# Shaping a minibinder against a PadR family regulator

A tyrosine sits on a helix of the target, a PadR family transcriptional regulator from Cyanophyceae. It shares the binding site with a leucine, a valine, several basic residues and a glycine-rich stretch.

Target sequence: MPAYSTQQLTPARAGPLYKSKGDINGASSAFFYELPPQSELLILWAIRNGRHPGVYGLDIQRAIEESSGGNIKISVGTLYSMLKRLRGKGYITSIEGSAPAGGGNRQYYSLTDTGNAVVNFADDFIARLQDWQP

The binder has 68 residues and two helices.

Starting sequence: SMSKSEQIKKLKKEIAKLEQKMDKAPALVYKLVDADEEDSPETKYLISKVNKLQKQIKETEKKLKKLQ

Modelled complex:
Amino acid sequence: MPAYSTQQLTPARAGPLYKSKGDINGASSAFFYELPPQSELLILWAIRNGRHPGVYGLDIQRAIEESSGGNIKISVGTLYSMLKRLRGKGYITSIEGSAPAGGGNRQYYSLTDTGNAVVNFADDFIARLQDWQP
Amino acid sequence: SMSKSEQIKKLKKEIAKLEQKMDKAPALVYKLVDADEEDSPETKYLISKVNKLQKQIKETEKKLKKLQ
Repeated sequence: MPAYSTQQLTPARAGPLYKSKGDINGASSAFFYELPPQSELLILWAIRNGRHPGVYGLDIQRAIEESSGGNIKISVGTLYSMLKRLRGKGYITSIEGSAPAGGGNRQYYSLTDTGNAVVNFADDFIARLQDWQP
Repeated sequence: SMSKSEQIKKLKKEIAKLEQKMDKAPALVYKLVDADEEDSPETKYLISKVNKLQKQIKETEKKLKKLQ
């Protein structure tokens, strides 16, 4: 028996099961998605605005550091461990491409449909909380 | 003038050289981490190499930005 696990609260899939044809995503229901931790959201947000073929891994790191004015830095090791985790959750995909200066191949990352849905859920949740009136 | 233009050209060449030294190292880190080898000596070496080259590229880019 696992010592602890909030098993199956992770939206490992496209979210909760939906029964209506008009409501396939369930993005209108806050309880069906677990909000990703901040570190995952930062990476997903950095990837979301990428253009074809995707965002180069070290550019994800740069985007987070620059957007935070240097206050948030992710080590290279942590970056690639988190990319593996996000891929395992089905939120991102990657393809190999050429480096601009030539040389070795690069991995370029983009959001899957599930990754986009999770990010949109997080954005909507945060916006509603910021606008909440007592 | 000619001196500033030569400095810009030199800095761009330096960045290109550093990126060539970076080579496949980030892709190898990704593959090793994916294979559960993130704690291996090879992975740690490659991460250190990437970190050092990134620092050098950032320093050179700052110099270039000041000239442009």

At the start, the binder's first helix lies against that tyrosine, Tyr80, while its second reaches target Val76 and Gln61. All structures here, and all verdicts on binding, are computed rather than measured. Each step applies swaps to the working design, the best one so far.

Step 1. Q: What comes of A27G in the first helix and N51L in the second, where Ala27 grazes target Asn105 and Asn51 grazes target Val76? A: The variant ranks worse and is dropped. It has no reliable modelled pose, though glycine may make the helix less stable.

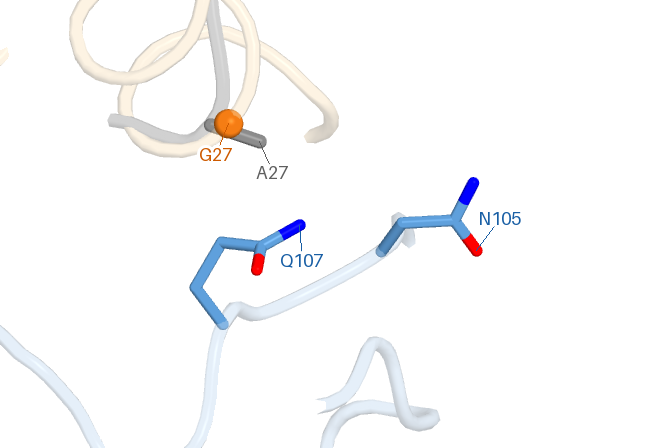
A27G near target Asn105 and Gln107, with the old side chain gray, the new one orange and target residues blue. The close-ups each come from a single predicted structure, whose polar contacts are dashed; the description keeps to bonds found in a majority of the models.

Step 2. Q: First-helix Val29 and Val33 both rest on target Tyr80, and Val33 also meets target Lys84 through packing and a backbone hydrogen bond. How do V29A and V33I fare? A: Predicted affinity falls, so the valines stay. Both replacements still touch Tyr80, but Ile33 loses the Lys84 contacts, which may contribute.

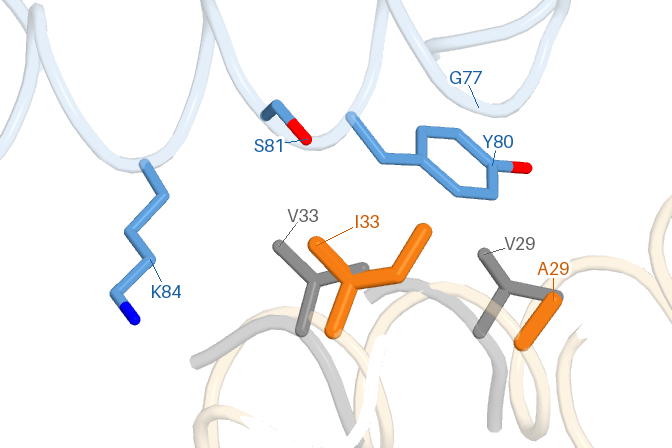
V29A and V33I beside target Gly77, Tyr80, Ser81 and Lys84.

Step 3. Q: First-helix Asp34 forms a salt bridge with target Arg87, and second-helix Gln54 hydrogen-bonds to target Gln61. What do D34W and Q54F do? A: They are predicted to diminish binding and are discarded. The binder cannot be placed with confidence, but neither aromatic ring could reproduce the polar link it replaces.

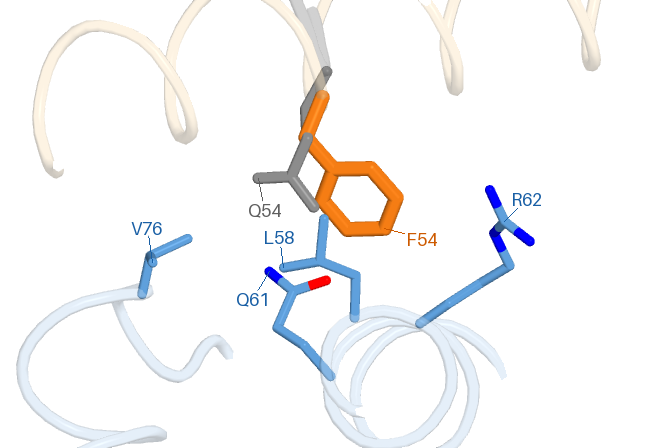
Q54F among target Leu58, Gln61, Arg62 and Val76.

Step 4. Q: What about E19N and I57P, given that first-helix Glu19 has no lasting target contact and second-helix Ile57 only brushes target Arg62? A: The pair ranks worse and is set aside. No dependable pose emerges. Proline lacks a backbone amide hydrogen and may disrupt the second helix.

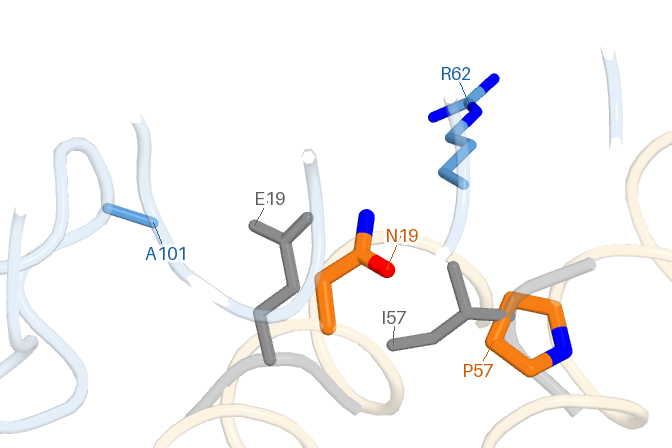
E19N and I57P with target Arg62 and Ala101.

Step 5. Q: First-helix Lys24 lies against target Gly104, while Gln54 bonds to target Gln61. What follows from K24H and Q54K? A: Predicted affinity falls sharply, and neither is kept. The pose is too uncertain to show why, although Lys54 might be repelled by target Arg62.

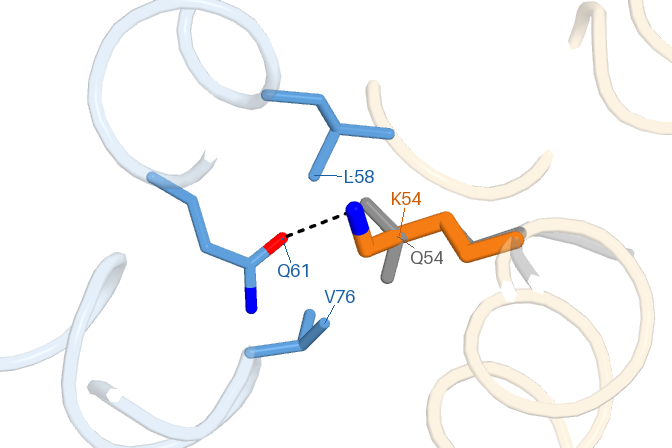
Q54K near target Leu58, Gln61 and Val76.

Step 6. Q: How does the binder take K24R, at the contact with target Gly104, together with D34P, at the salt bridge to target Arg87? A: It ranks far worse, so the starting sequence remains the working design. No trustworthy contacts can be read, but proline removes the negative charge and could distort the end of the first helix.

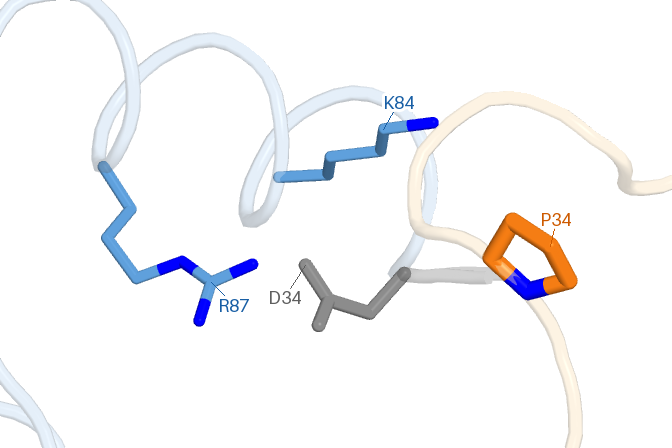
D34P laid onto the earlier design's pose, beside target Lys84 and Arg87.

Step 7. Q: In the first helix, Gln20 skims target Ala101 and Lys24 leans on target Gly104. What is the effect of Q20K and K24A? A: Predicted affinity rises sharply, and both swaps enter the working design. Lys20 finds no steady partner and Ala24 only grazes Gly104 and Asn105, so the contacts do not explain the gain. Perhaps a small, helix-friendly alanine sits more easily beside the target's glycine-rich backbone.

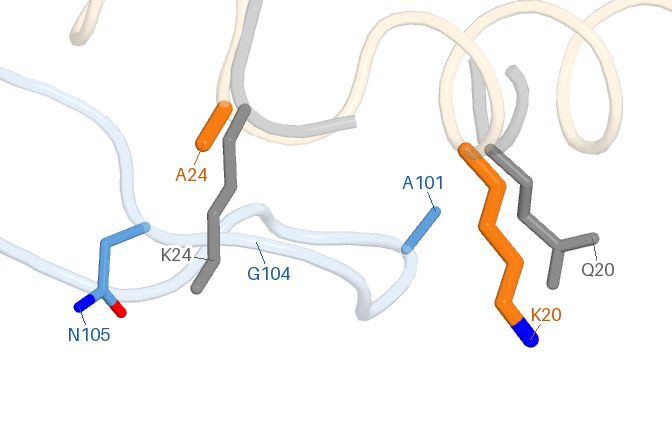
Q20K and K24A facing target Ala101, Gly104 and Asn105.

Step 8. Q: First-helix Lys31 now forms a salt bridge with target Glu96, and Gln54 touches target Leu58 while bonding to Gln61. Where do K31R and Q54P lead? A: The variant ranks far worse and is dropped. Its placement is unresolved. Arginine preserves the charge, so proline within the second helix is the likelier cause.

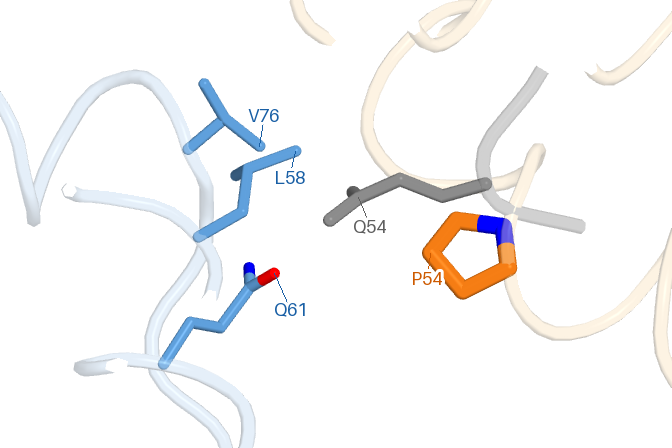
Q54P with target Leu58, Gln61 and Val76.

Step 9. Q: First-helix Pro26 nestles against target Tyr56, Leu58 and Tyr80, while Ala27 hardly reaches target Asn105 and Gln107. What happens with P26I and A27M? A: The modelled interface improves, and both are carried forward. Ile26 keeps proline's partners, and Met27 extends across target Glu96, Asn105, Arg106 and Gln107. Binder Asp23 trades its bond to the target's Gly104 backbone for links to Tyr56 and Arg106, while binder Tyr30 leaves target Leu83 and Tyr109. Methionine probably covers strand surface that alanine cannot, and removing proline may steady the helix.

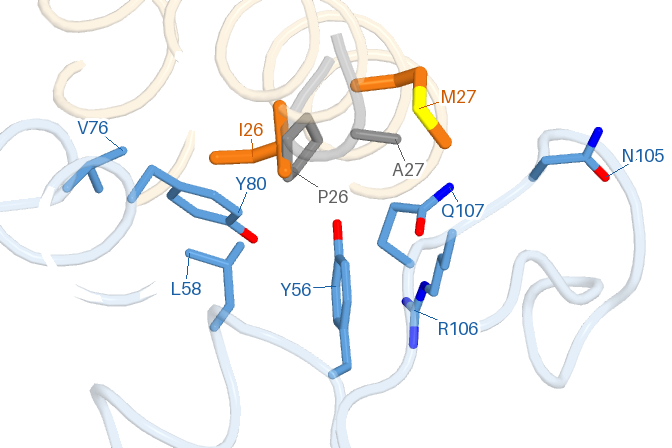
P26I and A27M among target Tyr56, Leu58, Tyr80, Asn105, Arg106 and Gln107.

Step 10. Q: Asp23 hydrogen-bonds to target Tyr56 and forms a salt bridge with Arg106, packing against both, while Met27 spans the target's strands. What do the first-helix swaps D23E and M27H bring? A: The modelled interface deteriorates, and the working design stands. Glu23 keeps the salt bridge but loses Tyr56, and His27 rests only on target Asn105. Glutamate may be too long here, and histidine less able than methionine to follow the surface.

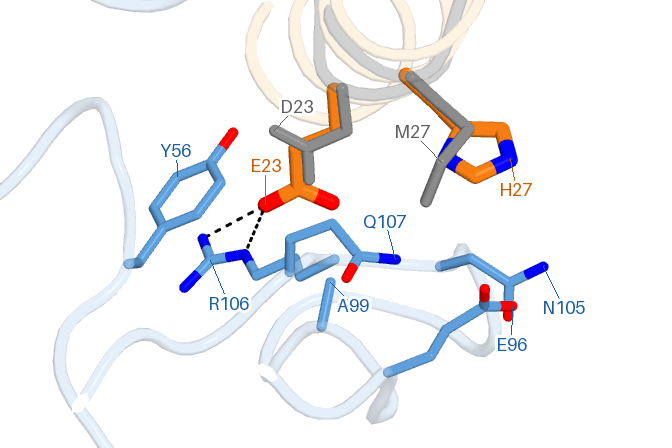
D23E and M27H near target Tyr56, Glu96, Asn105, Arg106 and Gln107.

Step 11. Q: Ile26 sits against target Tyr56, Leu58 and Tyr80, and Glu38 in the binder's loop brushes target Ser81 and Lys84. How do I26R and E38I compare? A: They rank worse and are left behind. Arg26 hydrogen-bonds to target Gln61 and Tyr80, and Ile38 meets target Gly77. Salt bridges appear elsewhere, but binder Gln54 loses its bond to Gln61 and Val33 stops packing against Lys84. Arginine may compete for Gln61 while bringing charge into a largely hydrophobic patch.

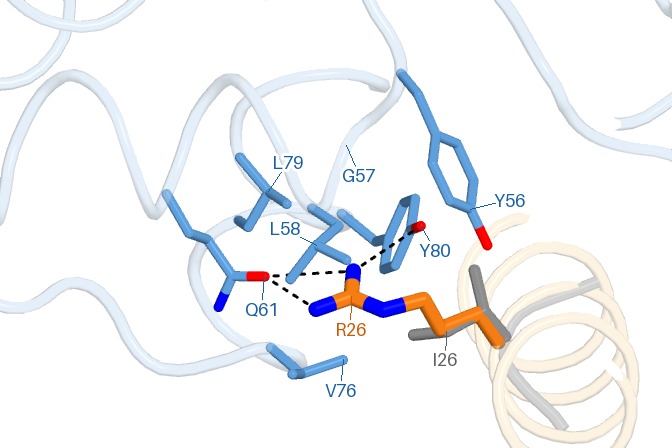
I26R amid target Tyr56, Leu58, Gln61, Val76 and Tyr80.

Step 12. Q: On the second helix, Asn51 lightly touches target Val76 and Gln54 bonds to target Gln61. What results from N51R and Q54T? A: Predicted affinity falls, so neither is adopted. Neither new side chain holds a target contact, and binder Ile47 slips off Val76. Threonine is probably too short to reach Gln61.

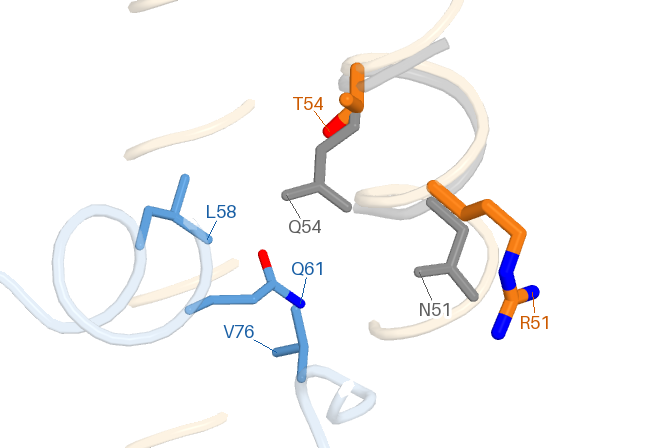
N51R and Q54T with target Leu58, Gln61 and Val76.

Step 13. Q: What about V33Q and E38Q, where Val33 contacts target Tyr80 and Lys84, and loop residue Glu38 skims target Ser81 and Lys84? A: The pair is predicted to diminish binding and is discarded. Gln33 retains Tyr80 and the backbone bond to Lys84 but no longer packs against that lysine, which Gln38 merely grazes. Binder Tyr30 also loses Tyr80. As in step 2, position 33 may suit compact valine better than a larger residue.

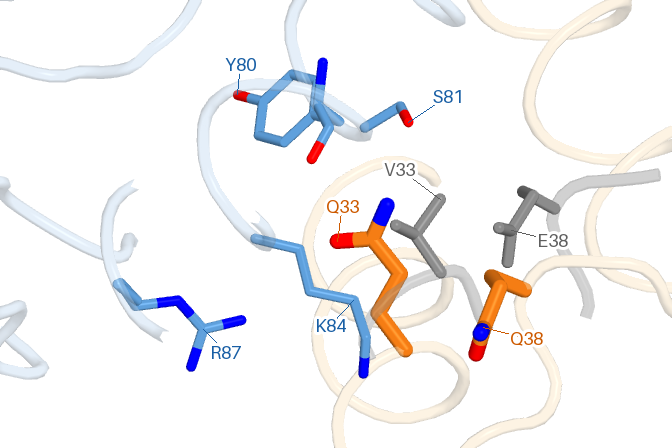
V33Q and E38Q beside target Tyr80, Ser81, Lys84 and Arg87.

Step 14. Q: Asp23 engages target Tyr56 and Arg106, and Tyr30, further along the first helix, lies on target Tyr80 and Gln107. What do D23N and Y30I do? A: They are predicted to boost binding and join the working design. Asn23 gives up the salt bridge but still touches both partners and adds a hydrogen bond to the backbone of target Gly103, which binder Lys20 now also engages. Ile30 keeps Tyr80 and Gln107, while some packing shifts elsewhere. Asparagine's amide can donate a hydrogen bond where aspartate cannot, which may help, though the two swaps cannot be credited separately.

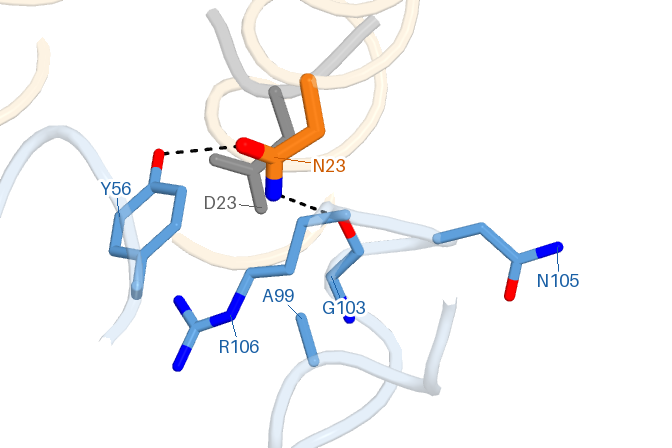
D23N among target Tyr56, Ala99, Gly103, Asn105 and Arg106.

Step 15. Q: Met2 near the binder's N-terminus and Lys66 late in its second helix have no consistent target contact. What comes of M2L and K66A? A: The ranking is essentially unchanged, and the working design stays as it is. The replacements also remain off the interface, the likely reason they matter so little.

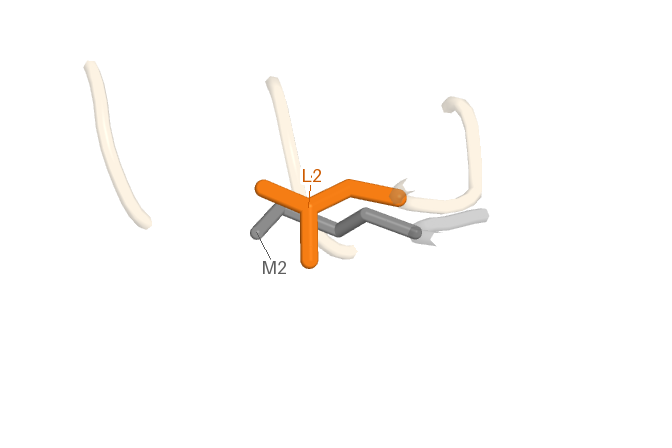
M2L, with no target residue close enough to draw.

Step 16. Q: First-helix Glu19 brushes target Pro100 and Gly103, and second-helix Val50 presses against target Val76. How do E19A and V50A fare? A: The modelled interface deteriorates, and both are dropped. Ala19 just reaches Gly103, while Ala50 loses Val76, suggesting that alanine is too small for this hydrophobic contact.

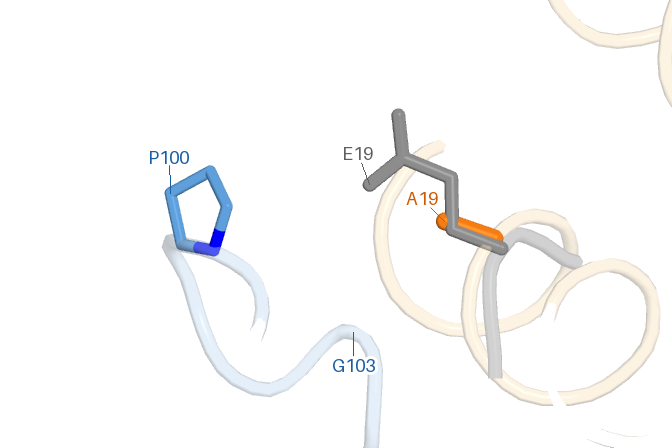
E19A near target Pro100 and Gly103.

The best design overall comes from step 14 and carries Q20K, D23N, K24A, P26I, A27M and Y30I. It ranks far better than the start, and its interface is predicted with confidence.

Final sequence: SMSKSEQIKKLKKEIAKLEKKMNAAIMLVIKLVDADEEDSPETKYLISKVNKLQKQIKETEKKLKKLQ

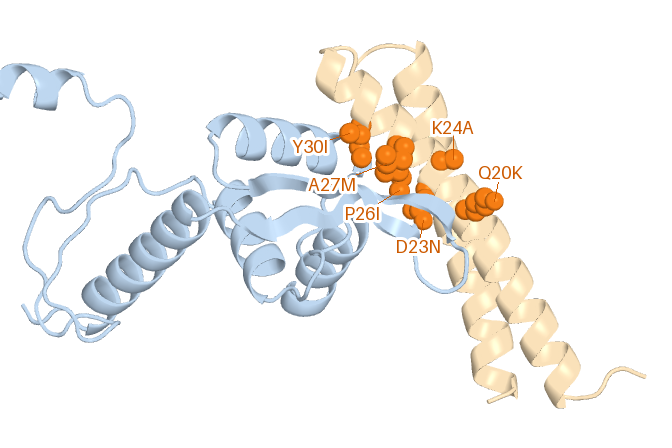
The whole final complex, with the target pale blue, the binder pale orange and side chains that differ from the start as orange spheres.

For this target, the predictions favor a hydrophobic face on the binder's first helix. Met22 and Ile26 cover target Leu58, Ile26 and Ile30 meet Tyr80, and flexible Met27 stretches over Glu96, Arg106 and Gln107. From the second helix, Ile47 and Val50 cover target Val76.

Around that face, they favor closely fitted polar contacts. Binder Asn23 bonds to target Tyr56 and, along with the backbone of Lys20, to target Gly103, with a small alanine alongside at position 24. Binder Gln54 reaches target Gln61, and every variant replacing it ranks worse. Compact Val33 and acidic Asp36 hold target Lys84, while Asp34 pairs with target Arg87.

The predictions disfavor new prolines or glycine in the helices, arginine at 26, larger residues at 33, and trimming the valines at 29 or 50. Because the swaps all come in pairs, each preference at a single position remains an inference.